Substitutions in a minibinder against a Bet v I family protein

The target was a Bet v I/Major latex protein domain-containing protein from Fabaceae.

Target sequence: MGIGEMCVLEEKVELKSSGEKFYNFLKSQNQKIPSNVHSEKLHAVEIHQGDWNTPGSVKLWKYNIEGKEEIFKEKVIIDEVKKQISYVAVGGNALELYKSYKAIVKVEKGMLKLRIEYEKLNEQIPPPKKYQQFIINIVRDIDANLLKG

Starting binder sequence: SLPLSVLFGYLRQALPLLKEAIEFLYKLYKQRKKAAKSEKDKKKALKDFLDSVKKMREIFIDDAFKQYYRLNAKYEKGEGGKEVKAALAAARQ

In silico complex, binder last:
């Protein structure tokens, strides 16, 4: 009854591209992510406030995950000192399952640390492993694409 | 230091987005309330909604302050002139 609801998933993804190049791509060229990854599952990204390079922007992602068409509306928070970007759910299908949901990406030399912080709406809801894997696949596609260029 | 009008500008920009987020959470709350089978479940739906609104408010407000502090740090070093000029212009609107 008094158990805290905040939960965490963490995973590390090896990067073969330059971590600085990867971080800069995430920060300033995310409008190119749908067209620069071969995932059939990531359709579009739209900006709702700010511009693609401004901290604090709100973005809407459209995608297919496990056969279901979903949207994810996020507030993007950038920490330049830590080379860390947080994607806070402010709308979309994830909030049908999680009272709160935030993906945190920290780029280091040769590695990306992905952390998902979430609170379930009830105990039957599984951890967001489908979203974790979806993000990992996108990261790997971006990494591969940056090596070509 | 960077004028506080810049901070107020960031806060003013955040309010419409916070409103949209709260309206979405309210829609989800209404769906959960309608599906609830007990008063206990209705109270939980309301509590979860209010908790989410509180967190959303904190996220948007904290980000506005973070933007101000980041730009002020550049301003104090004599850096970020183009960004500073744009922020001052936006604050006047």
């Amino acid at each position: 009854m008094g158990i805290g609801e905040m939960c965490v998933l963490e995973e590390k993804v090896e990067l073969k591209s330059s971590g600085e190049k990867f971080y800069n791509f995430l920060k300033s060229q995310n409008q190119k992510i749908p067209s620069n990854v071969h995932s059939e599952k990531l359709h579009a990204v739209e900006i709702h406030q700010g511009d693609w390079n401004t901290p604090g922007s709100v973005k809407l992602w459209k995608y297919n995950i496990e056969g279901k068409e979903e949207i994810f509306k996020e507030k993007v928070i950038i920490d330049e000192v830590k080379k860390q970007i947080s994607y806070v759910a402010v709308g979309g299908n994830a909030l049908e399952l999680y009272k709160s949901y935030k993906a945190i990406v920290k780029v280091e030399k040769g590695m990306l640390k992905l952390r998902i912080e979430y609170e379930k709406l009830n105990e039957q809801i599984p951890p967001p492993k489908k979203y974790q894997q979806f993000i990992i696949n996108i990261v790997r596609d971006i990494d591969a694409n940056l090596l070509k260029g | 230091s960077l004028p506080l009008s810049v901070l107020f500008g960031y806060l003013r920009q955040a309010l419409p987005l916070l409103k949209e987020a709260i309206e979405f959470l309210y829609k989800l709350y209404k769906q959960r309330k309608k599906a609830a089978k007990s008063e206990k479940d209705k109270k939980k739906a309301l509590k979860d909604f209010l908790d989410s609104v509180k967190k959303m408010r904190e996220i948007f407000i904290d980000d506005a302050f973070k933007q101000y502090y980041r730009l002020n740090a550049k301003y104090e070093k004599g850096e970020g002139g183009k960004e500073v000029k744009a922020a001052l212009a936006a604050a006047r609107q």

All complexes described here were computer models, and all binding outcomes were predicted from them rather than measured.

The first mutant, Ser52Val/Lys55Arg, altered binder helix 2, where Ser52 hydrogen-bonded to the backbone of target Lys99 and Lys55 formed a salt bridge with target Glu119. The result was a large predicted loss relative to the starting sequence, which remained the working design. No reliable binding pose emerged. Branched valine may have fitted poorly against the target backbone, but the substitutions were not separated here.

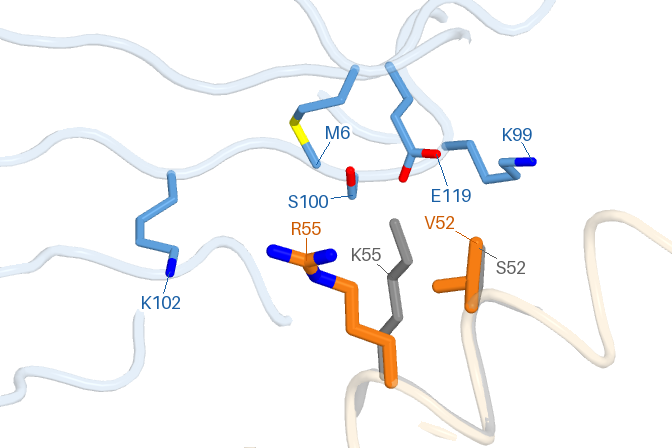
Ser52Val/Lys55Arg laid onto the earlier pose near target Lys99 and Glu119, with old side chains gray, new ones orange and target residues blue. In every panel, a dashed line is a polar contact in that particular model; a bond that most other predictions lack is treated as absent in the text.

Phe24Gln/Phe60Leu replaced two aromatic residues: Phe24 on helix 1 lay against target Gly91, Gly92 and Leu95, and Phe60 on helix 2 against target Lys75 and Val90. The modelled interface deteriorated. Gln24 kept Gly91 and hydrogen-bonded to the Gly92 backbone, Leu60 kept only Val90, and binder Leu28 lost Leu95. Reduced nonpolar coverage was a plausible cause.

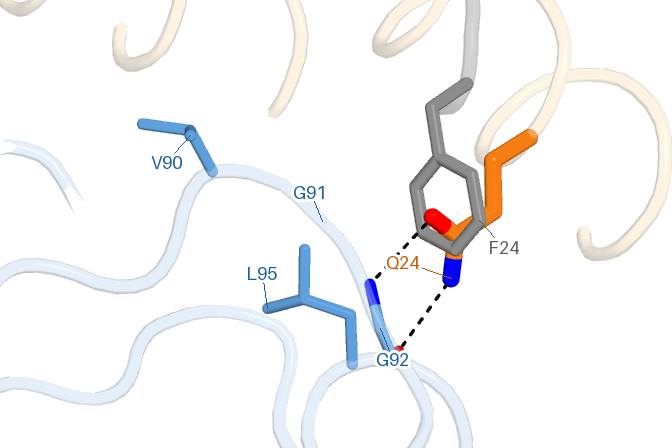
Phe24Gln beside target Gly91, Gly92 and Leu95.

In Ile59Trp/Asp63Leu, both on helix 2, the original isoleucine touched target Val88 and the aspartate paired with target Lys75. The combination was predicted to diminish binding greatly. The binder could not be placed with confidence; added bulk, the missing charge or both may have been responsible.

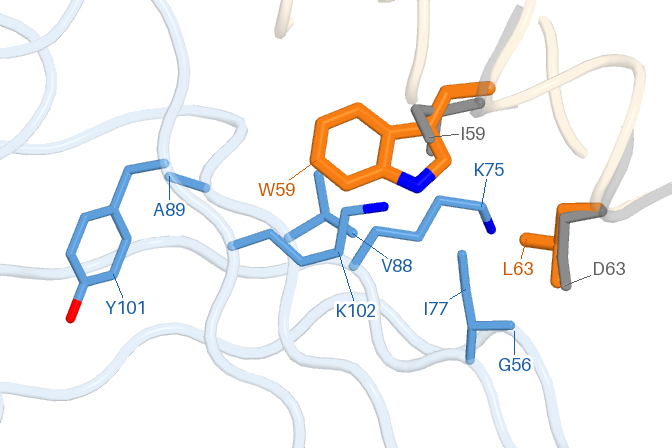
Ile59Trp/Asp63Leu superimposed on the earlier pose near target Lys75, Ile77 and Val88.

Ile59Leu changed only the residue facing target Val88. Even this isomeric exchange brought a large predicted loss and left the pose uncertain. Since both side chains are hydrophobic, shape probably mattered against this target strand.

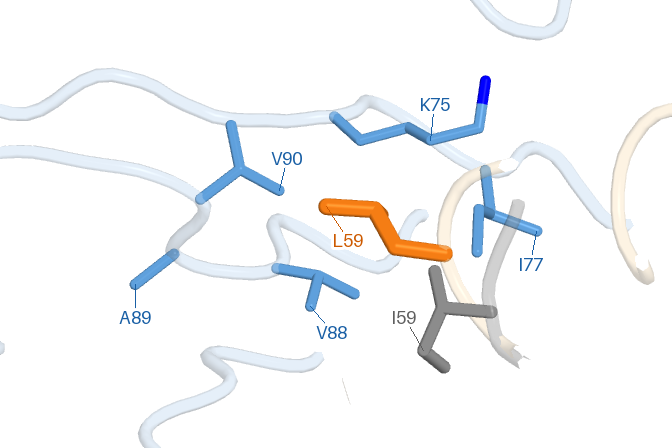
Ile59Leu laid onto the earlier pose beside target Val88 and Val90.

Leu28Arg put a long, charged side chain on helix 1, where leucine had rested against target Leu95. It was predicted to boost binding, and the mutant became the working design. Arg28 hydrogen-bonded to the backbone of target Leu95 and Tyr98 and packed against target Leu121. Elsewhere, binder Glu20 gained a hydrogen bond to target His48, while binder Ser52 lost its backbone bond. Arginine's reach and multiple donors probably suited the exposed carbonyls where the target helix gave way to a loop.

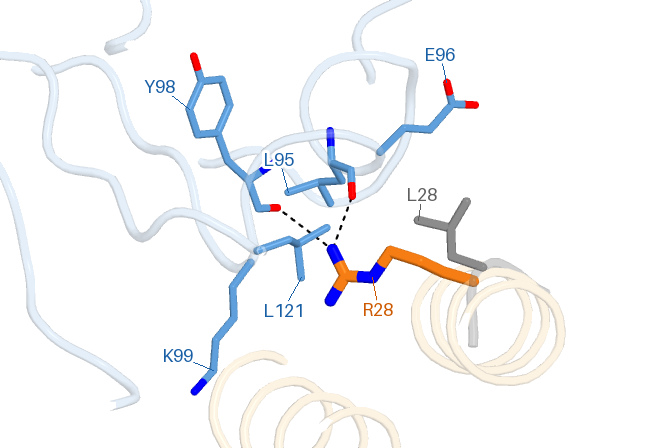
Leu28Arg among target Leu95, Tyr98 and Leu121.

Lys47Arg/Phe60Val changed a helix 2 lysine near the like-charged target Lys99, along with the ring now covering target Val58, Lys75 and Val90. The modelled interface deteriorated sharply. Arg47 found no lasting partner and Val60 only grazed Lys75, suggesting that valine was too small to fill the ring's place.

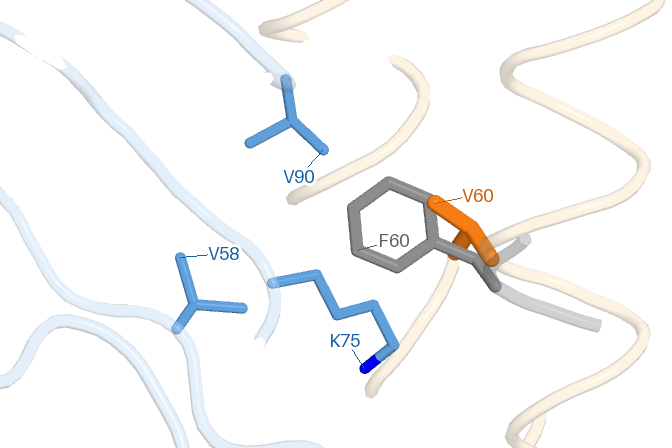
Phe60Val opposite target Val58, Lys75 and Val90.

Arg28Leu/Asp48Glu removed the arginine bonded to the target backbone and lengthened the helix 2 aspartate paired with target Lys99. A large predicted loss followed. Leu28 returned to target Leu95, Glu48 merely brushed target Leu121, and binder Asp51 also lost its salt bridge to Lys99. Undoing the earlier gain probably explained part of the loss, and disrupted charge pairing may have added to it.

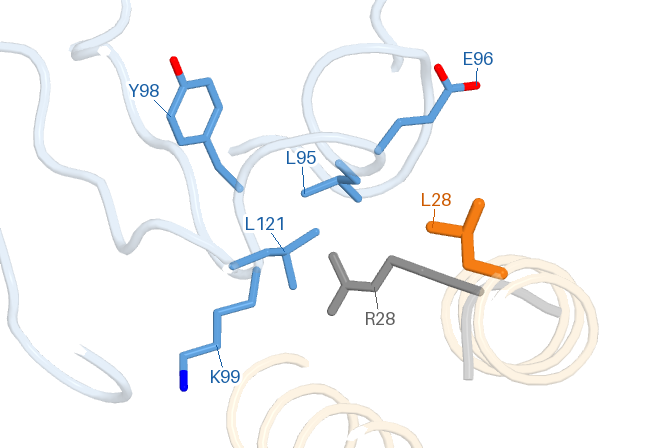
Arg28Leu near target Leu95, Tyr98 and Leu121.

Phe24Ser/Asp48Glu combined the same change opposite target Lys99 with removal of the ring over target Gly91, Gly92 and Leu95. This pair was predicted to diminish binding severely. Ser24 made no persistent contact, and Glu48 again formed no salt bridge. Keeping the charge apparently did not preserve the geometry, although either substitution could have driven the loss.

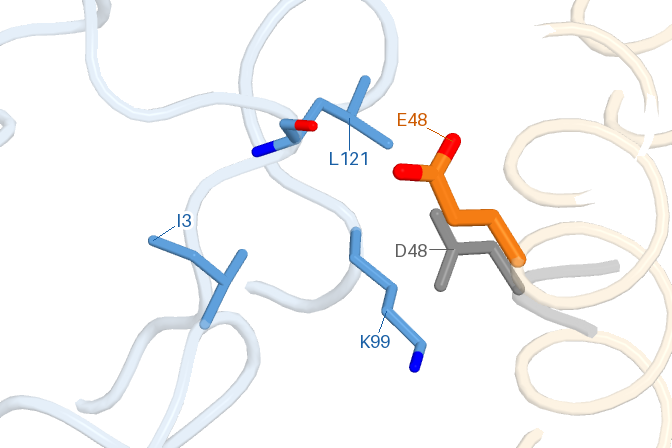
Asp48Glu beside target Lys99 and Leu121.

Arg28Pro/Lys44Gln replaced the arginine bonded to target Leu95 and Tyr98, and a helix 2 lysine that touched target Ile3 and bonded to the backbone of target Leu121. The predicted loss was large. Pro28 lay against target Glu96 and Leu121, while Gln44 was disengaged. Proline cannot donate hydrogen bonds and may also have strained helix 1.

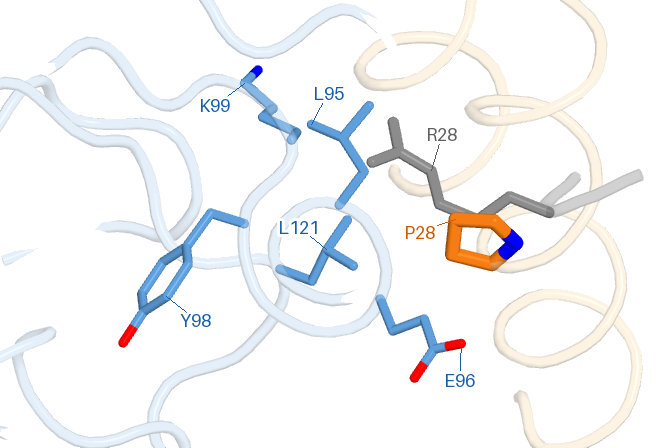
Arg28Pro near target Leu95, Glu96 and Leu121.

In Ser52Ala/Lys55His, the outgoing serine only skimmed target Lys99, whereas the lysine paired with target Glu119. The modelled interface deteriorated. Ala52 remained marginal, and His55 made slight contact with target Val88 and Ser100. Histidine, shorter and mostly neutral, was probably a poor replacement in the salt bridge.

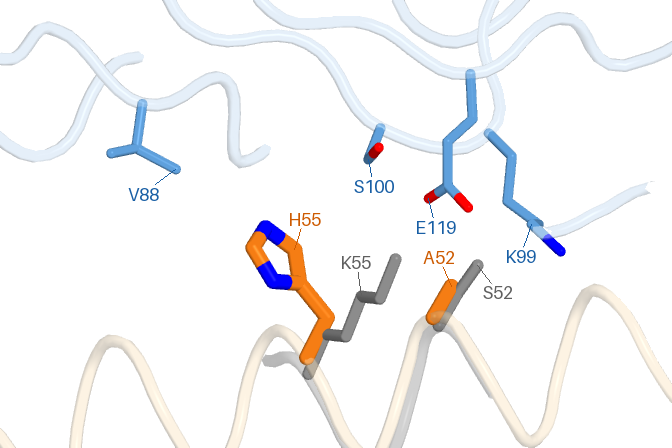
Ser52Ala/Lys55His facing target Lys99, Ser100 and Glu119.

Lys47Ala/Asp63Asn removed a positive charge near target Lys99 and a negative charge paired with target Lys75. Together they produced a large predicted loss. Ala47 had no stable contact, and Asn63 still touched Lys75 but without a salt bridge. Any relief of repulsion seemed to be outweighed by the loss of that pairing and of contacts elsewhere.

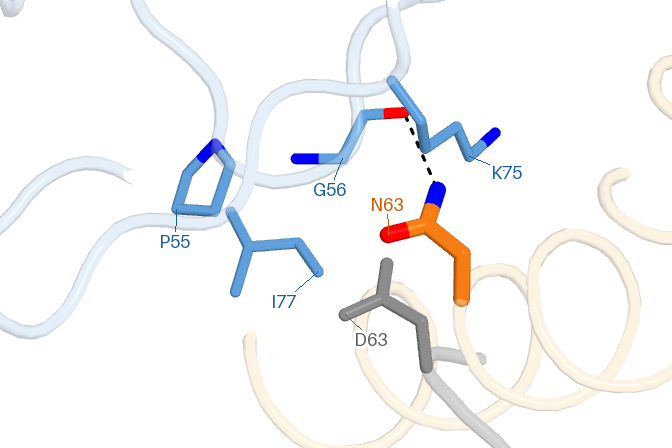
Asp63Asn beside target Lys75 and Ile77.

Leu17Gln/Arg70Gln altered a helix 1 leucine lying against target Gln49 and Val58 and a helix 2 arginine that scarcely reached target Pro55. The modelled interface improved, and both substitutions entered the working design. Gln17 kept the packing and hydrogen-bonded to target Lys75, Gln70 bonded to the backbone of target Ile78 and Glu80, and binder Lys66 paired with target Asp79. The amides plausibly suited these polar surroundings, though neither could be credited alone.

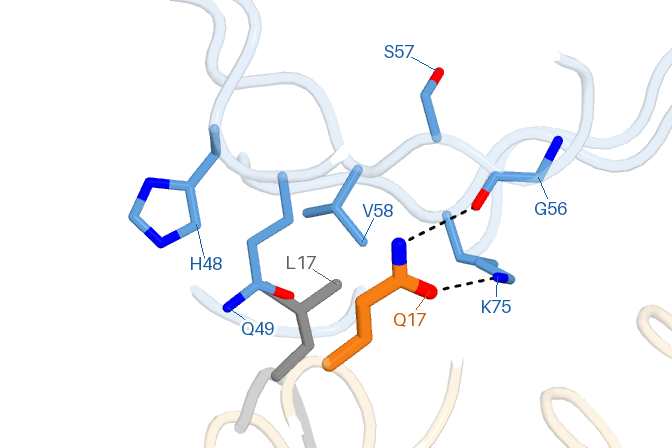
Leu17Gln among target Gln49, Val58 and Lys75.

Gln17Gly/Phe24Gln removed the side chain contacting target Gln49, Val58 and Lys75 and replaced the ring on target Gly91 and Leu95. Predicted binding was essentially unchanged, and the mutant was not retained. Both new residues made only faint contacts, while binder Ala21 settled against target Val90. The contacts did not explain this tolerance, but neither old side chain appeared indispensable here.

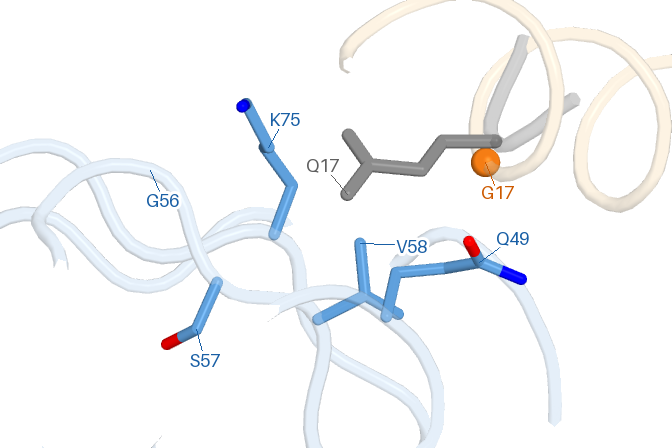
Gln17Gly opposite target Gln49, Val58 and Lys75.

Gln17Glu put a charge on the residue hydrogen-bonded to target Lys75. There was no clear predicted gain or loss, so Gln17 stayed. Glu17 still lay against target Gln49 and Val58 but formed a salt bridge with target Lys73, perhaps trading one polar interaction for another of similar worth.

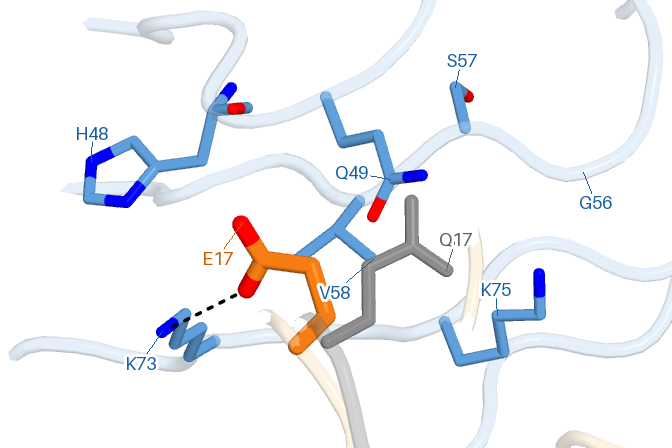
Gln17Glu near target Gln49, Val58, Lys73 and Lys75.

Ala21Val/Lys66Leu changed a helix 1 alanine just within reach of target Val90 and a helix 2 lysine that touched target Ile77 and paired with target Asp79. The outcome was a predicted gain, making this the working design. Val21 packed against Val90 and Leu66 against Asp79, while binder Gln13 bonded to the backbone of target Pro55 and binder Met56 reached target Val88. Fuller hydrophobic packing may have outweighed the lost salt bridge.

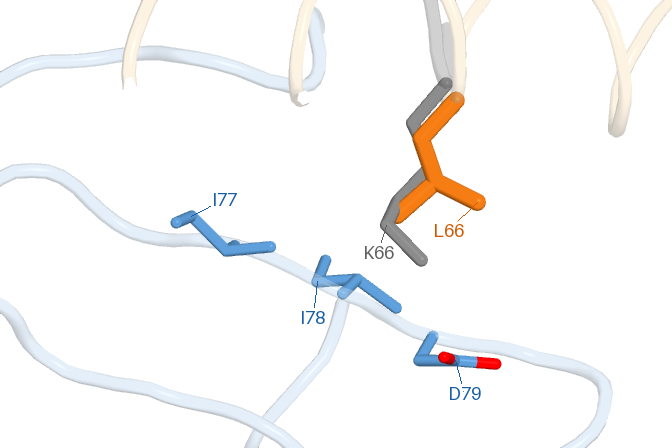
Lys66Leu beside target Ile77 and Asp79.

Ile59Lys introduced a charge where isoleucine met target Val88. The modelled interface deteriorated markedly. Lys59 still touched Val88 but sat close to target Lys102, so repulsion probably compounded the loss of isoleucine's shape.

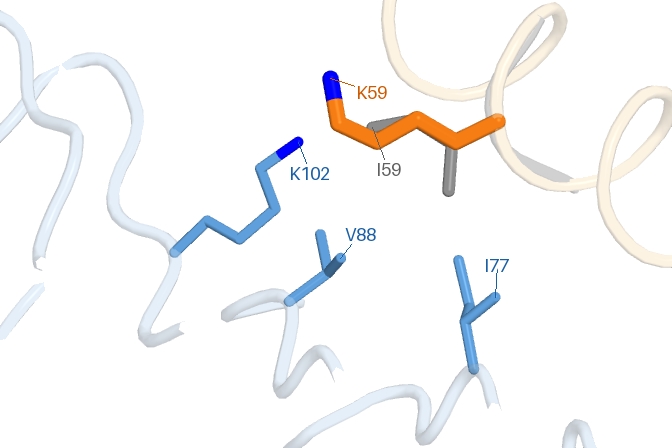
Ile59Lys near target Val88 and Lys102.

Lys55Arg, now alone, exchanged the partner of target Glu119. The modelled interface held about level, and lysine was kept. Arg55 preserved the salt bridge and added a hydrogen bond to target Ser100. Either positive residue seemed adequate, which pointed to Ser52Val in the first mutant's loss, although the backgrounds differed.

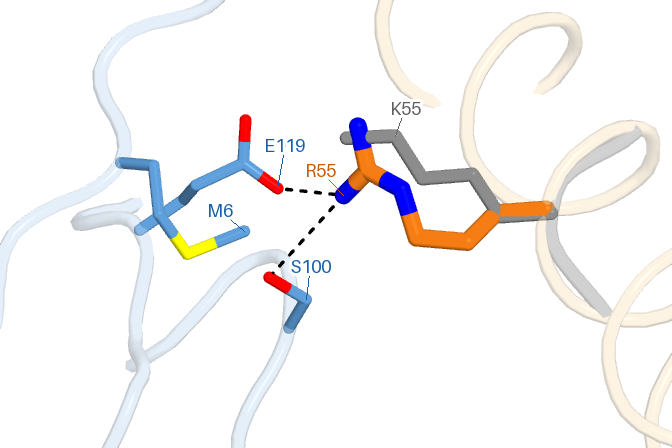
Lys55Arg beside target Ser100 and Glu119.

Phe24Asn/Lys74Leu replaced the ring on target Gly91 and Leu95 and a helix 2 lysine with no regular target partner. It was predicted to diminish binding greatly, and no dependable pose was obtained. Asparagine, like serine, may have been too short at position 24, but an effect of Leu74 could not be excluded.

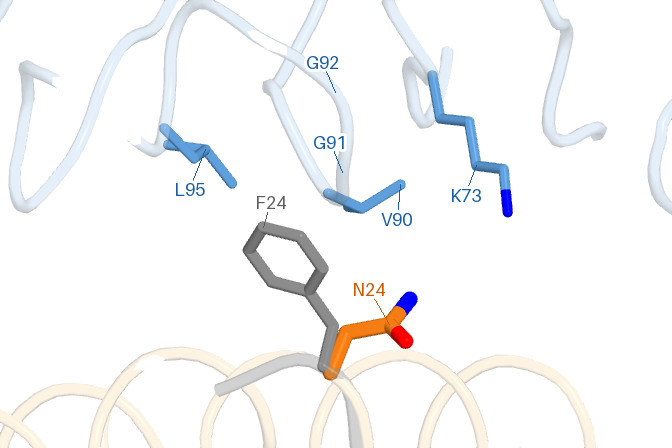
Phe24Asn overlaid on the earlier pose near target Gly91, Gly92 and Leu95.

The best design of the series was Leu17Gln/Ala21Val/Leu28Arg/Lys66Leu/Arg70Gln, with a large predicted gain over the start and a confidently modelled interface.

Final binder sequence: SLPLSVLFGYLRQALPQLKEVIEFLYKRYKQRKKAAKSEKDKKKALKDFLDSVKKMREIFIDDAFLQYYQLNAKYEKGEGGKEVKAALAAARQ

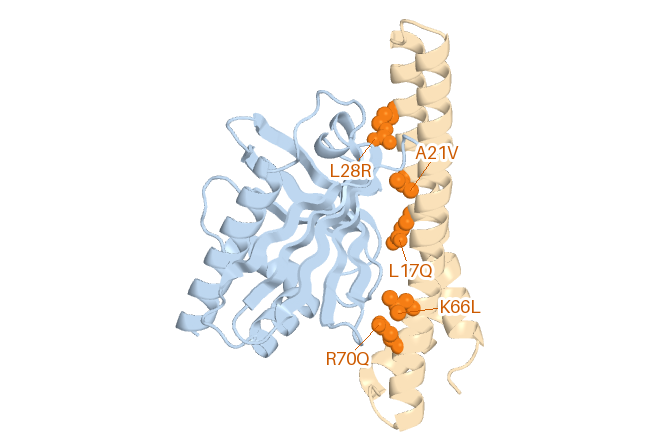
The whole final complex, with the target pale blue, the binder pale orange and side chains that differ from the start as orange spheres.

Against this target, the predictions favored a closely fitted hydrophobic centre, with binder Val21, Met56, Ile59 and Phe60 covering target Val88 and Val90. Around it they favored complementary charges: binder Glu20 at target Lys73, Asp48 and Asp51 at target Lys99, Asp63 at target Lys75, and lysine or arginine at position 55 for target Glu119. Exposed target backbone was met by Arg28, the only gain traced to a single substitution, and by Gln70. Binder position 17 accepted several residues, and position 24 accepted phenylalanine or, in one combination, glutamine.

The predictions disfavored every tested replacement of Ile59, even leucine. Mutants that removed Arg28, shrank Phe60, lengthened Asp48, neutralized Asp63, or carried histidine at 55, valine at 52 or a short polar residue at 24 also fared worse, although most of that evidence came from paired substitutions.